# Designing a minibinder against a type 11 methyltransferase

The target is a type 11 methyltransferase from Ectothiorhodospira, or possibly one domain of it.

Target sequence: MPRVDNEAFYRRAMANHGATPQGLHWRSAYTQTARFVALARCLPHDLTGKTLVDAGCGFGDLYTFLCKHRGPPAGYIGLEVCEPMIQTARERTGCQIWLRDVLHDPLPEADFYLCSGAMNNLTRDETGCFIQHCYGAARQAFVFNLLKGQPGPSRFNYYLPEEIRAQGEALGARVEILEDYLDNDFTAAFHKIY

Our starting point is an 86-residue minibinder: QDRSFRNKKEFIREMLEVLMDMLKELLEYFKEEGNTKQIKKVSKLLKKVKKALKRVNKAKDKESLQKLKASVKELEEEFMEILEKQ

The predicted pose of the binder on its target:
Amino acid sequence: MPRVDNEAFYRRAMANHGATPQGLHWRSAYTQTARFVALARCLPHDLTGKTLVDAGCGFGDLYTFLCKHRGPPAGYIGLEVCEPMIQTARERTGCQIWLRDVLHDPLPEADFYLCSGAMNNLTRDETGCFIQHCYGAARQAFVFNLLKGQPGPSRFNYYLPEEIRAQGEALGARVEILEDYLDNDFTAAFHKIY
Amino acid sequence: QDRSFRNKKEFIREMLEVLMDMLKELLEYFKEEGNTKQIKKVSKLLKKVKKALKRVNKAKDKESLQKLKASVKELEEEFMEILEKQ
């Protein structure tokens, strides 16, 4: 599925919801934080001694959230392909942020791999590969959010929780699903079984 | 009850805390602008969220949590309505 212009997406959202730019900002902040809460529910309550990789970390907001609500992990690496986001994430988090394409580059090992939002505009085949790569590099689990719903003409790809569960089980994972915290979002954790 | 109950209770509580924090920020935004109509709407919703938070802290069974989950959805819808252009 081809990618689309982000500006066109925001224009359609404003038209469809009647939202002002300020209202859209507050809505986006709420939905991002809700996704982080759900993602954190799949992690240990205490991250002491754990290493994390944040695949597609953007500006590093997930790291900031986890430090505030779960305490700082023993190690964190953000992966990103957008240079301005890498720069900002380094400044905000003080952590290593690597220029890495999850689809094509070697990945570091970590206890947990995390992803919130970075797969939303990938093709379905790319999303499958992204998940496989992150799960393979995670020693304990890969935890991620996806858009929930039927596939359609949207520039974002939507998934049904059952198809993601099937993918995780085919990889040999114990799959945990959290949903119903937002209308069009769900969280999956693919736990390693040793 | 058990670990599943506590985990669901904590999830609901965390979602209410997120909503409460955002409503506090939104309230300060409208106070800075002098928008008394929206100040009243946000203040009323913030009181409802604080009341729901007290209820979740006291919840002891799955039926109570199910009702609170529905309440969270209603509170979120009110929040989104405040954010919509009028």
């Amino acid at each position: 599925m081809p990618r689309v212009d982000n500006e066109a997406f925001y224009r359609r959202a404003m038209a469809n919801h009647g939202a002002t730019p300020q209202g859209l900002h507050w809505r986006s902040a709420y939905t991002q934080t809700a996704r982080f809460v759900a993602l954190a529910r799949c992690l240990p309550h205490d991250l002491t001694g754990k290493t994390l990789v944040d695949a597609g970390c953007g500006f590093g907001d997930l790291y900031t959230f986890l430090c505030k609500h779960r305490g700082p992990p023993a190690g964190y690496i953000g992966l990103e392909v957008c240079e301005p986001m890498i720069q900002t994430a380094r400044e905000r988090t003080g952590c290593q942020i690597w220029l890495r394409d999850v689809l094509h580059d070697p990945l570091p090992e970590a206890d947990f791999y995390l992803c919130s939002g970075a797969m939303n505009n990938l093709t379905r085949d790319e999303t499958g590969c992204f998940i496989q790569h992150c799960y393979g590099a995670a020693r304990q689990a890969f935890v991620f959010n996806l858009l929930k719903g039927q596939p359609g003409p949207s520039r974002f790809n939507y998934y049904l929780p059952e198809e993601i569960r099937a993918q995780g089980e085919a990889l040999g994972a114990r799959v945990e699903i959290l949903e119903d915290y937002l209308d069009n979002d769900f969280t999956a954790a693919f736990h390693k079984i040793y | 009850q058990d670990r599943s109950f506590r985990n669901k209770k904590e999830f609901i509580r965390e979602m209410l805390e997120v909503l409460m924090d955002m409503l506090k920020e939104l309230l300060e935004y409208f106070k800075e602008e002098g928008n008394t109509k929206q100040i009243k709407k946000v203040s009323k919703l913030l009181k409802k969220v604080k009341k729901a938070l007290k209820r979740v802290n006291k919840a002891k069974d799955k039926e109570s949590l199910q009702k609170l989950k529905a309440s969270v959805k209603e509170l979120e819808e009110e929040f989104m309505e405040i954010l919509e252009k009028q």

The site on the target includes a helical stretch carrying Trp26, Arg27, Tyr30, Val37 and Arg41, plus a neighboring segment, mostly loop, from Leu178 to Asp183. The binder meets it with helices 1 and 3.

All structures and binding effects here are computed predictions, with no laboratory measurement behind them. Each step makes two mutations in the parent sequence, the best design up to that point, and is compared with it.

## Helix 1 and the target's helical face

Step 1 is E10L/F79V, and next to the parent sequence this variant is predicted to bind far worse. In the parent, the binder's Glu10 forms a salt bridge with the target's Arg41, while Phe79 on helix 3 rests against the target's Tyr30. Leucine has no charge and valine less reach, so either could be costly. The variant cannot be placed reliably on the target, and we discard it.

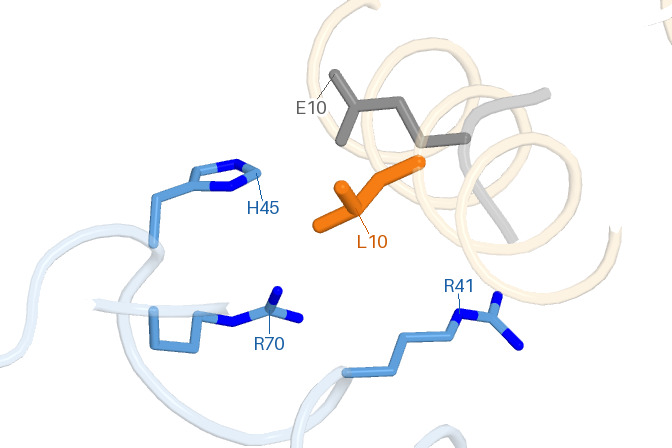
E10L near the target's Arg41, His45 and Arg70, with the old side chain gray, the new one orange and target residues blue. In every panel, a dashed line is a polar contact in that particular model; only those that persist from model to model count as bonds in the text.

Step 2 tests M22F/E84D, and the computed verdict is beneficial. The binder's Met22 lies against the target's Trp26, Ala29 and Tyr30. Phenylalanine keeps those contacts and adds Thr33, its flat ring plausibly suiting this aromatic patch. On helix 3, Glu84 only grazes the target's His17 and Gly18, whereas Asp84 pairs with the target's positively charged Arg27. Either change could be responsible, and both enter the parent sequence.

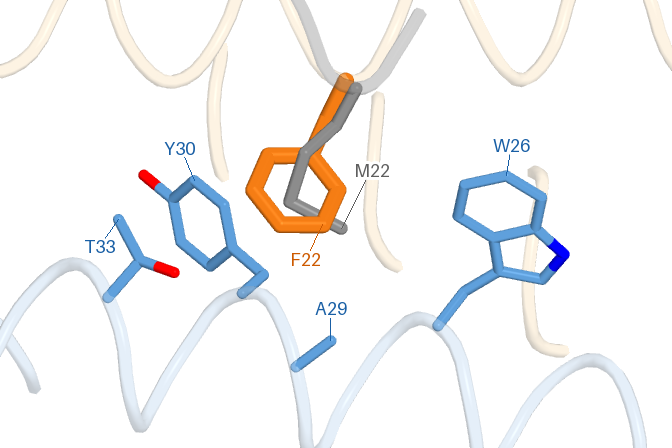
M22F among the target's Trp26, Ala29, Tyr30 and Thr33.

In step 3, F11L/L19A weakens predicted binding. The binder's Phe11 nestles among the target's Val37, Ala38, Arg41, Leu178 and Tyr181, and leucine loses touch with Val37 and Leu178. Trimming the binder's Leu19 to alanine all but removes its contact with the target's Tyr30. Less buried nonpolar surface is a likely explanation, and neither mutation stays.

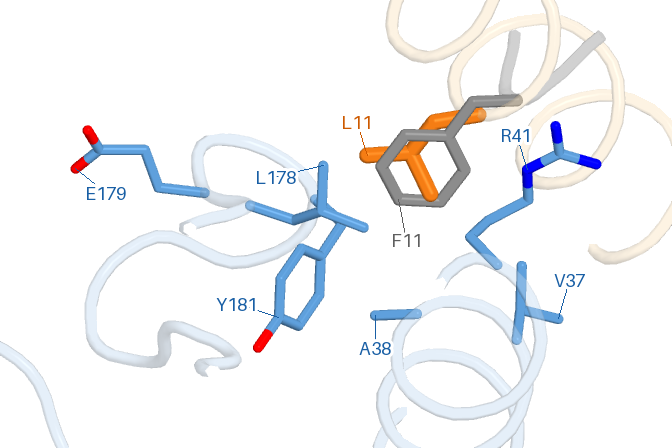
F11L beside the target's Val37, Ala38, Arg41, Leu178 and Tyr181.

With E14D/F22Y in step 4, modelled binding suffers. The binder's Glu14 bridges to both Arg41 and Arg70 of the target, but the shorter aspartate reaches only Arg41. Tyr22 preserves the phenylalanine's packing and adds hydrogen bonds to the target's Thr33 and Ala29 backbone. These may fail to repay the cost of taking a hydroxyl out of water, or the lost salt bridge may outweigh them. The parent stands.

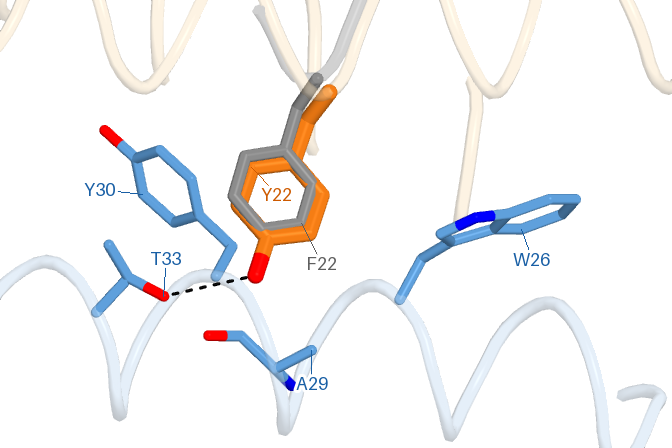
F22Y with the target's Trp26, Ala29, Tyr30 and Thr33.

Step 5 brings F11K/L26K, which is expected to bind much less well than its parent. Lys11 gives up the phenylalanine's contacts with the target's Val37, Ala38, Arg41 and Leu178, lying instead by Asp180 and Tyr181 and hydrogen bonding to the Glu179 backbone. The binder's Lys26 touches the target's Trp26, as leucine does, but the binder's Met15 loses the target's Ala34 and Val37. Putting charges in these nonpolar spots probably unsettles the packing, so we move on without them.

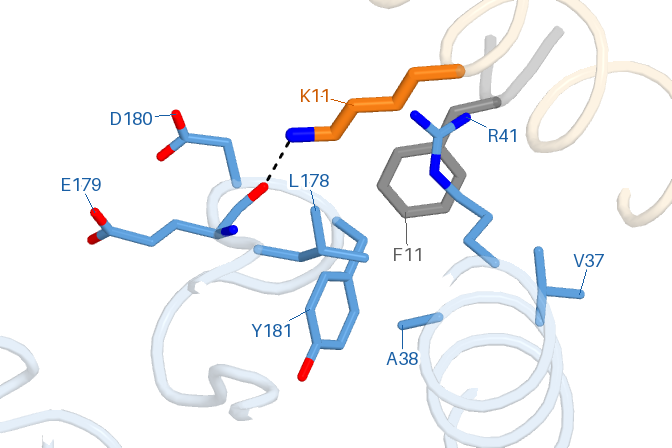
F11K with the target's Val37, Ala38, Arg41 and Leu178 through Tyr181.

For step 6, E14W/K73Y, the prediction comes back detrimental. Trp14 spreads across the target's Val37, Ala40, Arg41, Phe65, His69 and Arg70, but forfeits glutamate's salt bridges. Likewise, the binder's Lys73 pairs with the target's Asp183, while Tyr73 merely leans on Asp180 and Leu182. Extra surface apparently does not compensate for the missing charge pairs, and the variant is dropped.

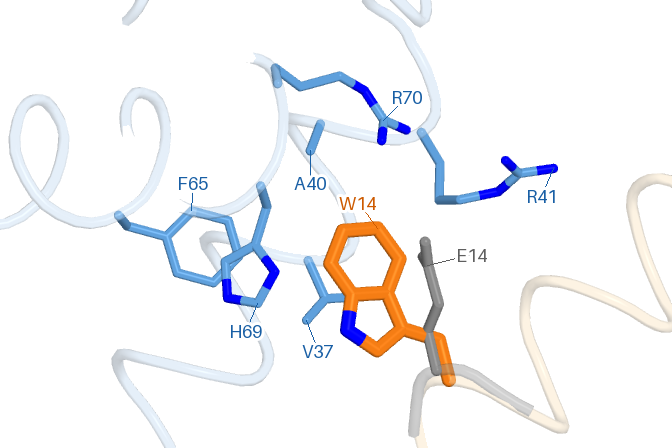
E14W against the target's Val37, Ala40, Arg41, Phe65, His69 and Arg70.

Step 7, F11L/E76V, has essentially no effect on predicted binding. Leu11 again loses the target's Val37, though this time it holds on to Leu178. Val76 still touches the target's Tyr30, without glutamate's hydrogen bond. Leucine therefore seems tolerable at binder position 11, which points toward L19A as the trouble in step 3, although the differing partner mutations leave that unproven. We keep the parent.

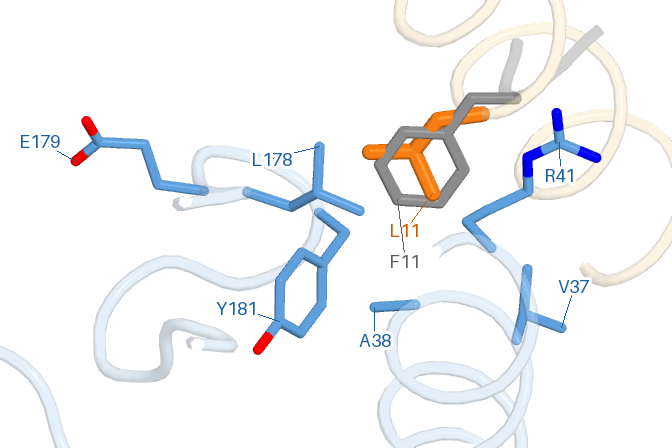
F11L near the target's Val37, Ala38, Arg41, Leu178, Glu179 and Tyr181.

## Helix 3 and the binder's tail

On L26A/D84N, step 8, computed binding declines. The binder's Ala26 still meets the target's Trp26, but has less surface to offer than leucine. Asn84 turns aspartate's salt bridge with the target's Arg27 into a hydrogen bond from a neutral side chain. Both contacts survive in what is probably a weaker form, and neither mutation is adopted.

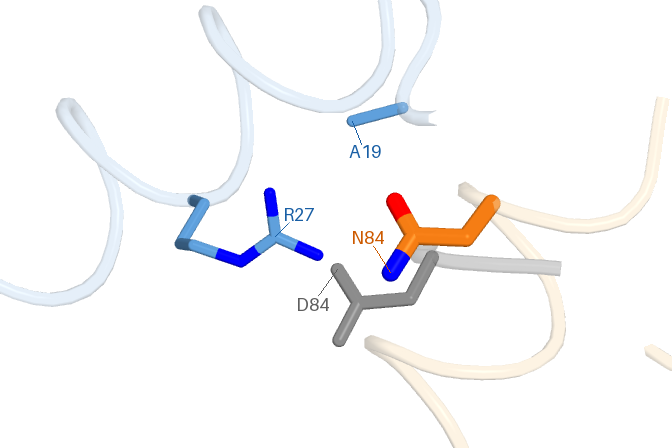
D84N beside the target's Ala19 and Arg27.

Step 9 makes E10V/K69L, and compared with the parent, predicted binding is far poorer. In this parent the binder's Glu10 sits against the target's Arg41, and its Lys69 forms a salt bridge with the target's Asp180. Both mutations remove a charge that complements the target, but no trustworthy pose emerges to show what happens next. This variant, the second setback involving a nonpolar residue at position 10, is set aside.

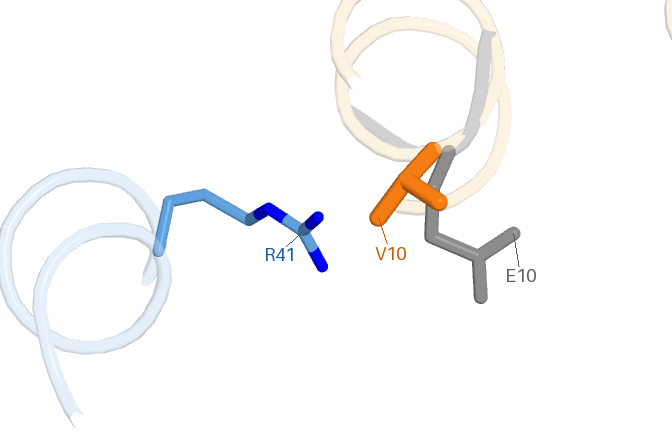
E10V near the target's Arg41, with the variant laid onto the earlier design's pose.

Step 10 tries F79L/M80Y, and the model's verdict is strongly detrimental. The binder's Phe79 and Met80 both press on the target's Tyr30, with Met80 also touching Arg27. Leucine removes one ring while tyrosine introduces a bulky, polar-tipped one next door. Again the pose is too uncertain to interpret. Both replacements of Phe79 so far accompany large predicted losses, though neither comes alone. The parent is unchanged.

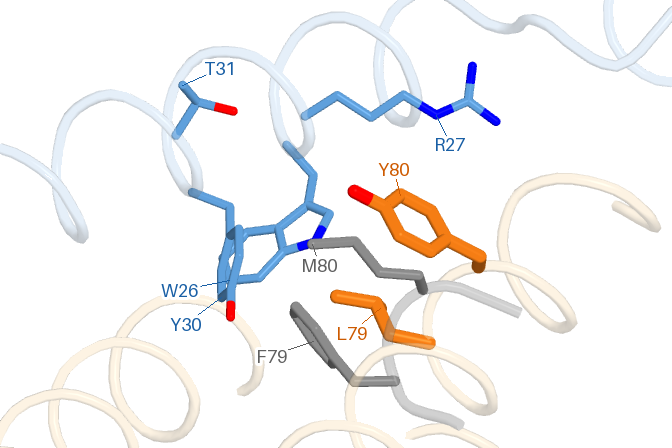
F79L/M80Y by the target's Trp26, Arg27, Tyr30 and Thr31.

In step 11, L83V/Q86M improves predicted binding. Val83 maintains leucine's contacts with the target's Trp26 and Arg27. At the binder's very end, Gln86 scarcely reaches the target's Thr20, whereas Met86 settles onto Gly23 and Trp26. A flexible nonpolar chain covering more of the tryptophan is an appealing explanation, though the valine may contribute too. Both mutations are carried forward.

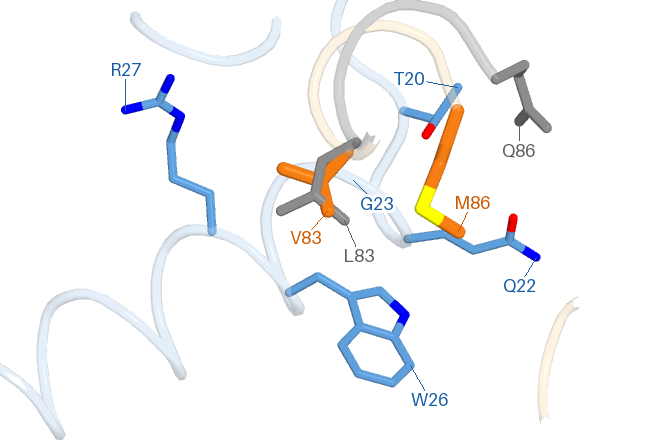
L83V/Q86M with the target's Thr20, Gln22, Gly23, Trp26 and Arg27.

## Around the target's Trp26, Tyr30 and Tyr181

With F22E/Y29Q in step 12, expected binding suffers badly. The binder's pose shifts, and Glu22 pairs with the target's Lys68, away from the patch that phenylalanine covers. Gln29 makes no lasting contact, where tyrosine touches the target's Gln22 and Trp26. The binder's Val18 and Leu19 also come off the target's Tyr30. The pair of rings seems to help hold helix 1 in place, and we retain them.

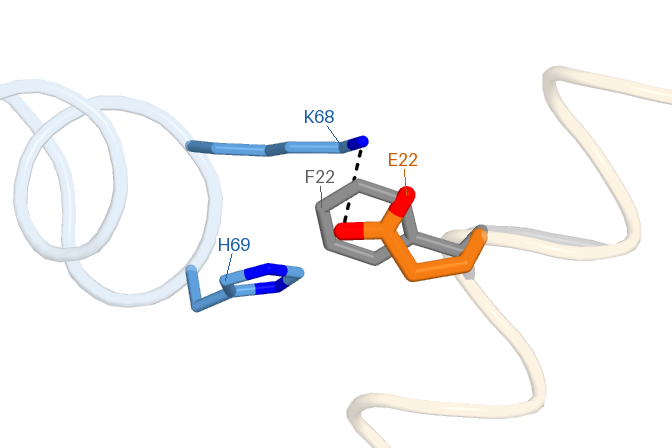
F22E near the target's Lys68 and His69, with the old binder laid onto the new pose.

Step 13 is V72Y/E76R, a variant predicted to bind better than its parent. The binder's Val72 has no consistent partner, but Tyr72 lies against the target's Tyr181 and hydrogen bonds to its backbone and to Tyr30. Arg76 loses glutamate's hydrogen bond to the target's Tyr30 while still touching the ring. It also reaches Leu182, bonds to the backbone of Asp180 and Tyr181, and forms a salt bridge with Asp183. Long hydrogen-bond donors appear well suited to this acidic loop, and the variant becomes the parent sequence.

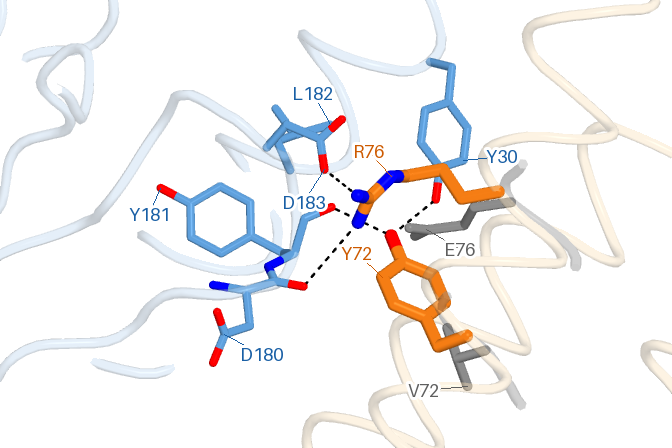
V72Y/E76R with the target's Tyr30 and Asp180 through Asp183.

Step 14 tests K31Q/M80F, and the computed verdict is inconsequential. Binder position 31 has no stable contact with the target as either lysine or glutamine. Phe80 touches the target's Arg27 and Tyr30, just as methionine does. A ring evidently can fit here, so bulk at position 80 alone is unlikely to explain step 10. The parent stays.

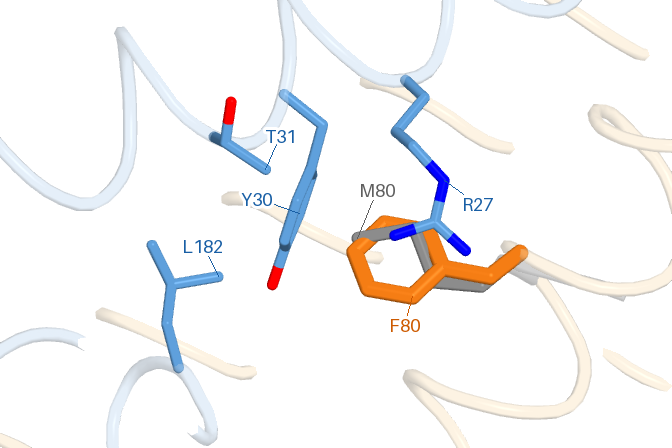
M80F beside the target's Arg27, Tyr30, Thr31 and Leu182.

In step 15, Y29E/M80F leaves predicted binding about where it is. The binder's Glu29 touches the target's Trp26, as tyrosine does, and adds a hydrogen bond to Gln22. Phe80 now reaches the target's Thr31 as well. We adopt neither, but this tolerance at binder position 29 suggests that F22E is the more damaging half of step 12.

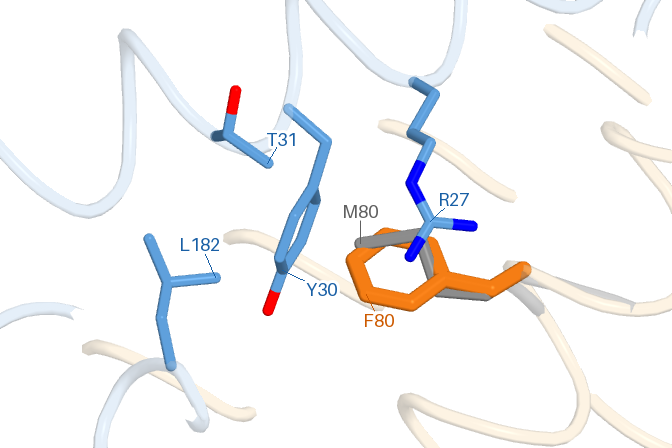
M80F among the target's Arg27, Tyr30, Thr31 and Leu182.

As for N7D/R76L in step 16, modelled binding is largely unaffected. The binder's Asp7 keeps asparagine's backbone hydrogen bond to the target's Arg41. Leu76 retains the target's Tyr30 but sheds all of arginine's loop contacts, while the binder's Lys73 switches from the target's Asp183 to Asp180. The contacts do not readily explain why so little changes. Tyr72 may supply much of the gain in step 13, or losing Glu76 may matter more than gaining arginine. The parent carries on.

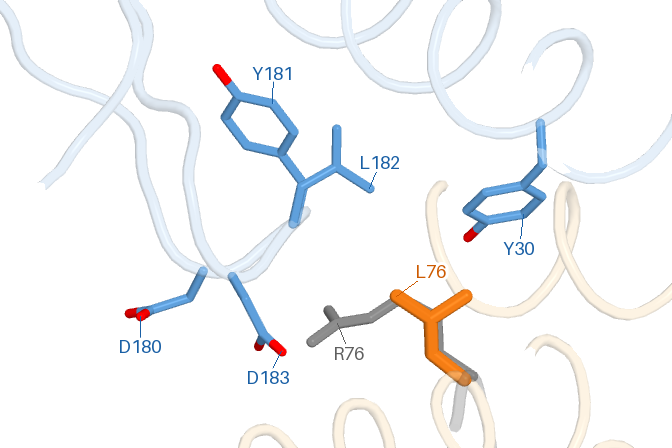
R76L with the target's Tyr30 and Asp180 through Asp183.

Step 17, N7D/M15L, is predicted to bind about as well as the parent. This time the binder's Asp7 adds a salt bridge to the target's Arg41. Leu15 keeps methionine's contacts with the target's Val37 and Tyr181 but loses Ala34. Small gains and losses may cancel, or each may matter little, and neither mutation is kept.

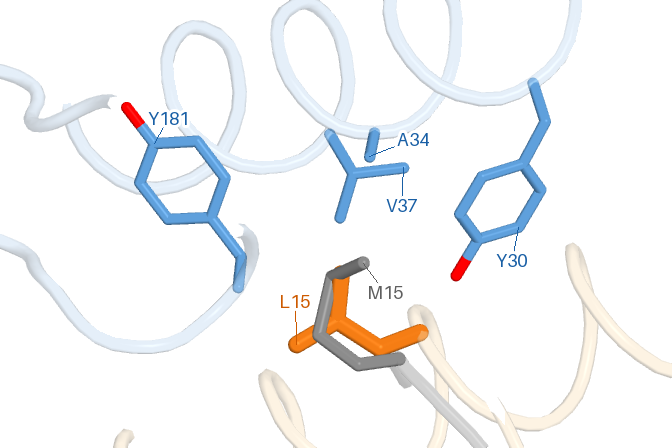
M15L near the target's Tyr30, Ala34, Val37 and Tyr181.

For E25G/M80F in step 18, the predicted verdict is neutral. The binder's Glu25 rests on the target's Trp26, which glycine hardly reaches, suggesting that this contact is dispensable. Phe80 again adds the target's Thr31 to methionine's Arg27 and Tyr30 without an evident benefit, so the parent remains.

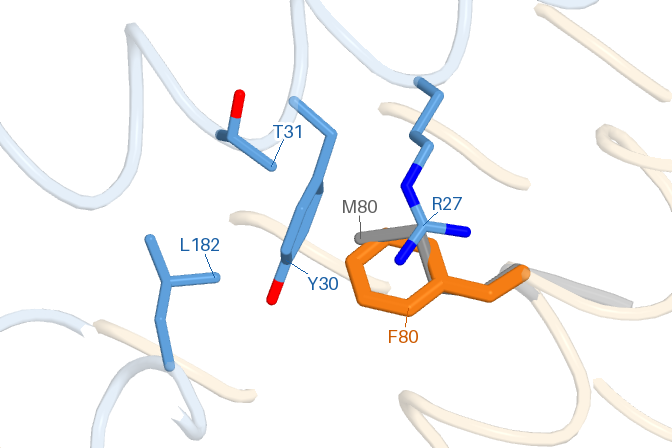
M80F against the target's Arg27, Tyr30, Thr31 and Leu182.

## The whole interface

The best design overall comes from step 13 and carries M22F/V72Y/E76R/L83V/Q86M/E84D. It is predicted to bind far better than the starting design, with a confidently modelled interface.

Final sequence: QDRSFRNKKEFIREMLEVLMDFLKELLEYFKEEGNTKQIKKVSKLLKKVKKALKRVNKAKDKESLQKLKASYKELREEFMEIVDKM

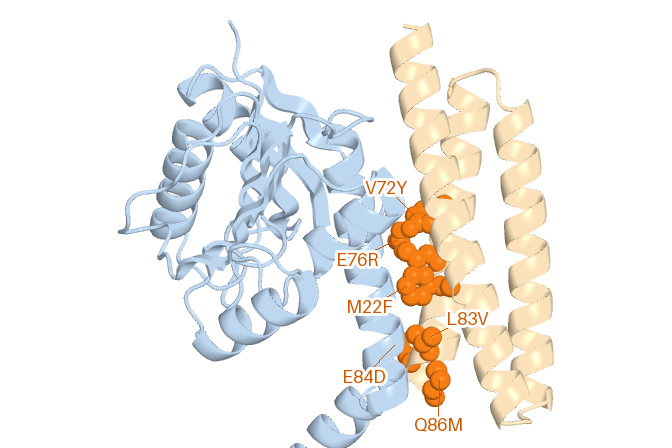
The final complex, with the target pale blue, the binder pale orange and side chains that differ from the start shown as orange spheres.

Because the mutations come in pairs, individual preferences are inferences. The predictions favor generous nonpolar cover over the target's Trp26 and Tyr30, supplied by the binder's Leu19, Phe22, Leu26, Phe79, Val83 and Met86, with methionine or phenylalanine at 80. Binder position 11 suits phenylalanine, or perhaps leucine, beside the target's Ala38 and Tyr181. The binder's Tyr72 links the target's Tyr30 to its acidic loop, and next to it position 76 accepts arginine or leucine.

Around this core, the predictions favor complementary charges: the binder's Glu10 and Glu14 for the target's Arg41, Asp84 for Arg27, and Lys69 and Lys73 for Asp180 and Asp183. Binder positions 7, 15, 25, 29 and 31 look more forgiving. The changes to avoid, on this computed evidence, are putting charges at binder positions 11, 22 or 26, shrinking the side chains at 19, 26 or 79, and trading those surrounding charges for neutral residues, even ones that touch more of the target.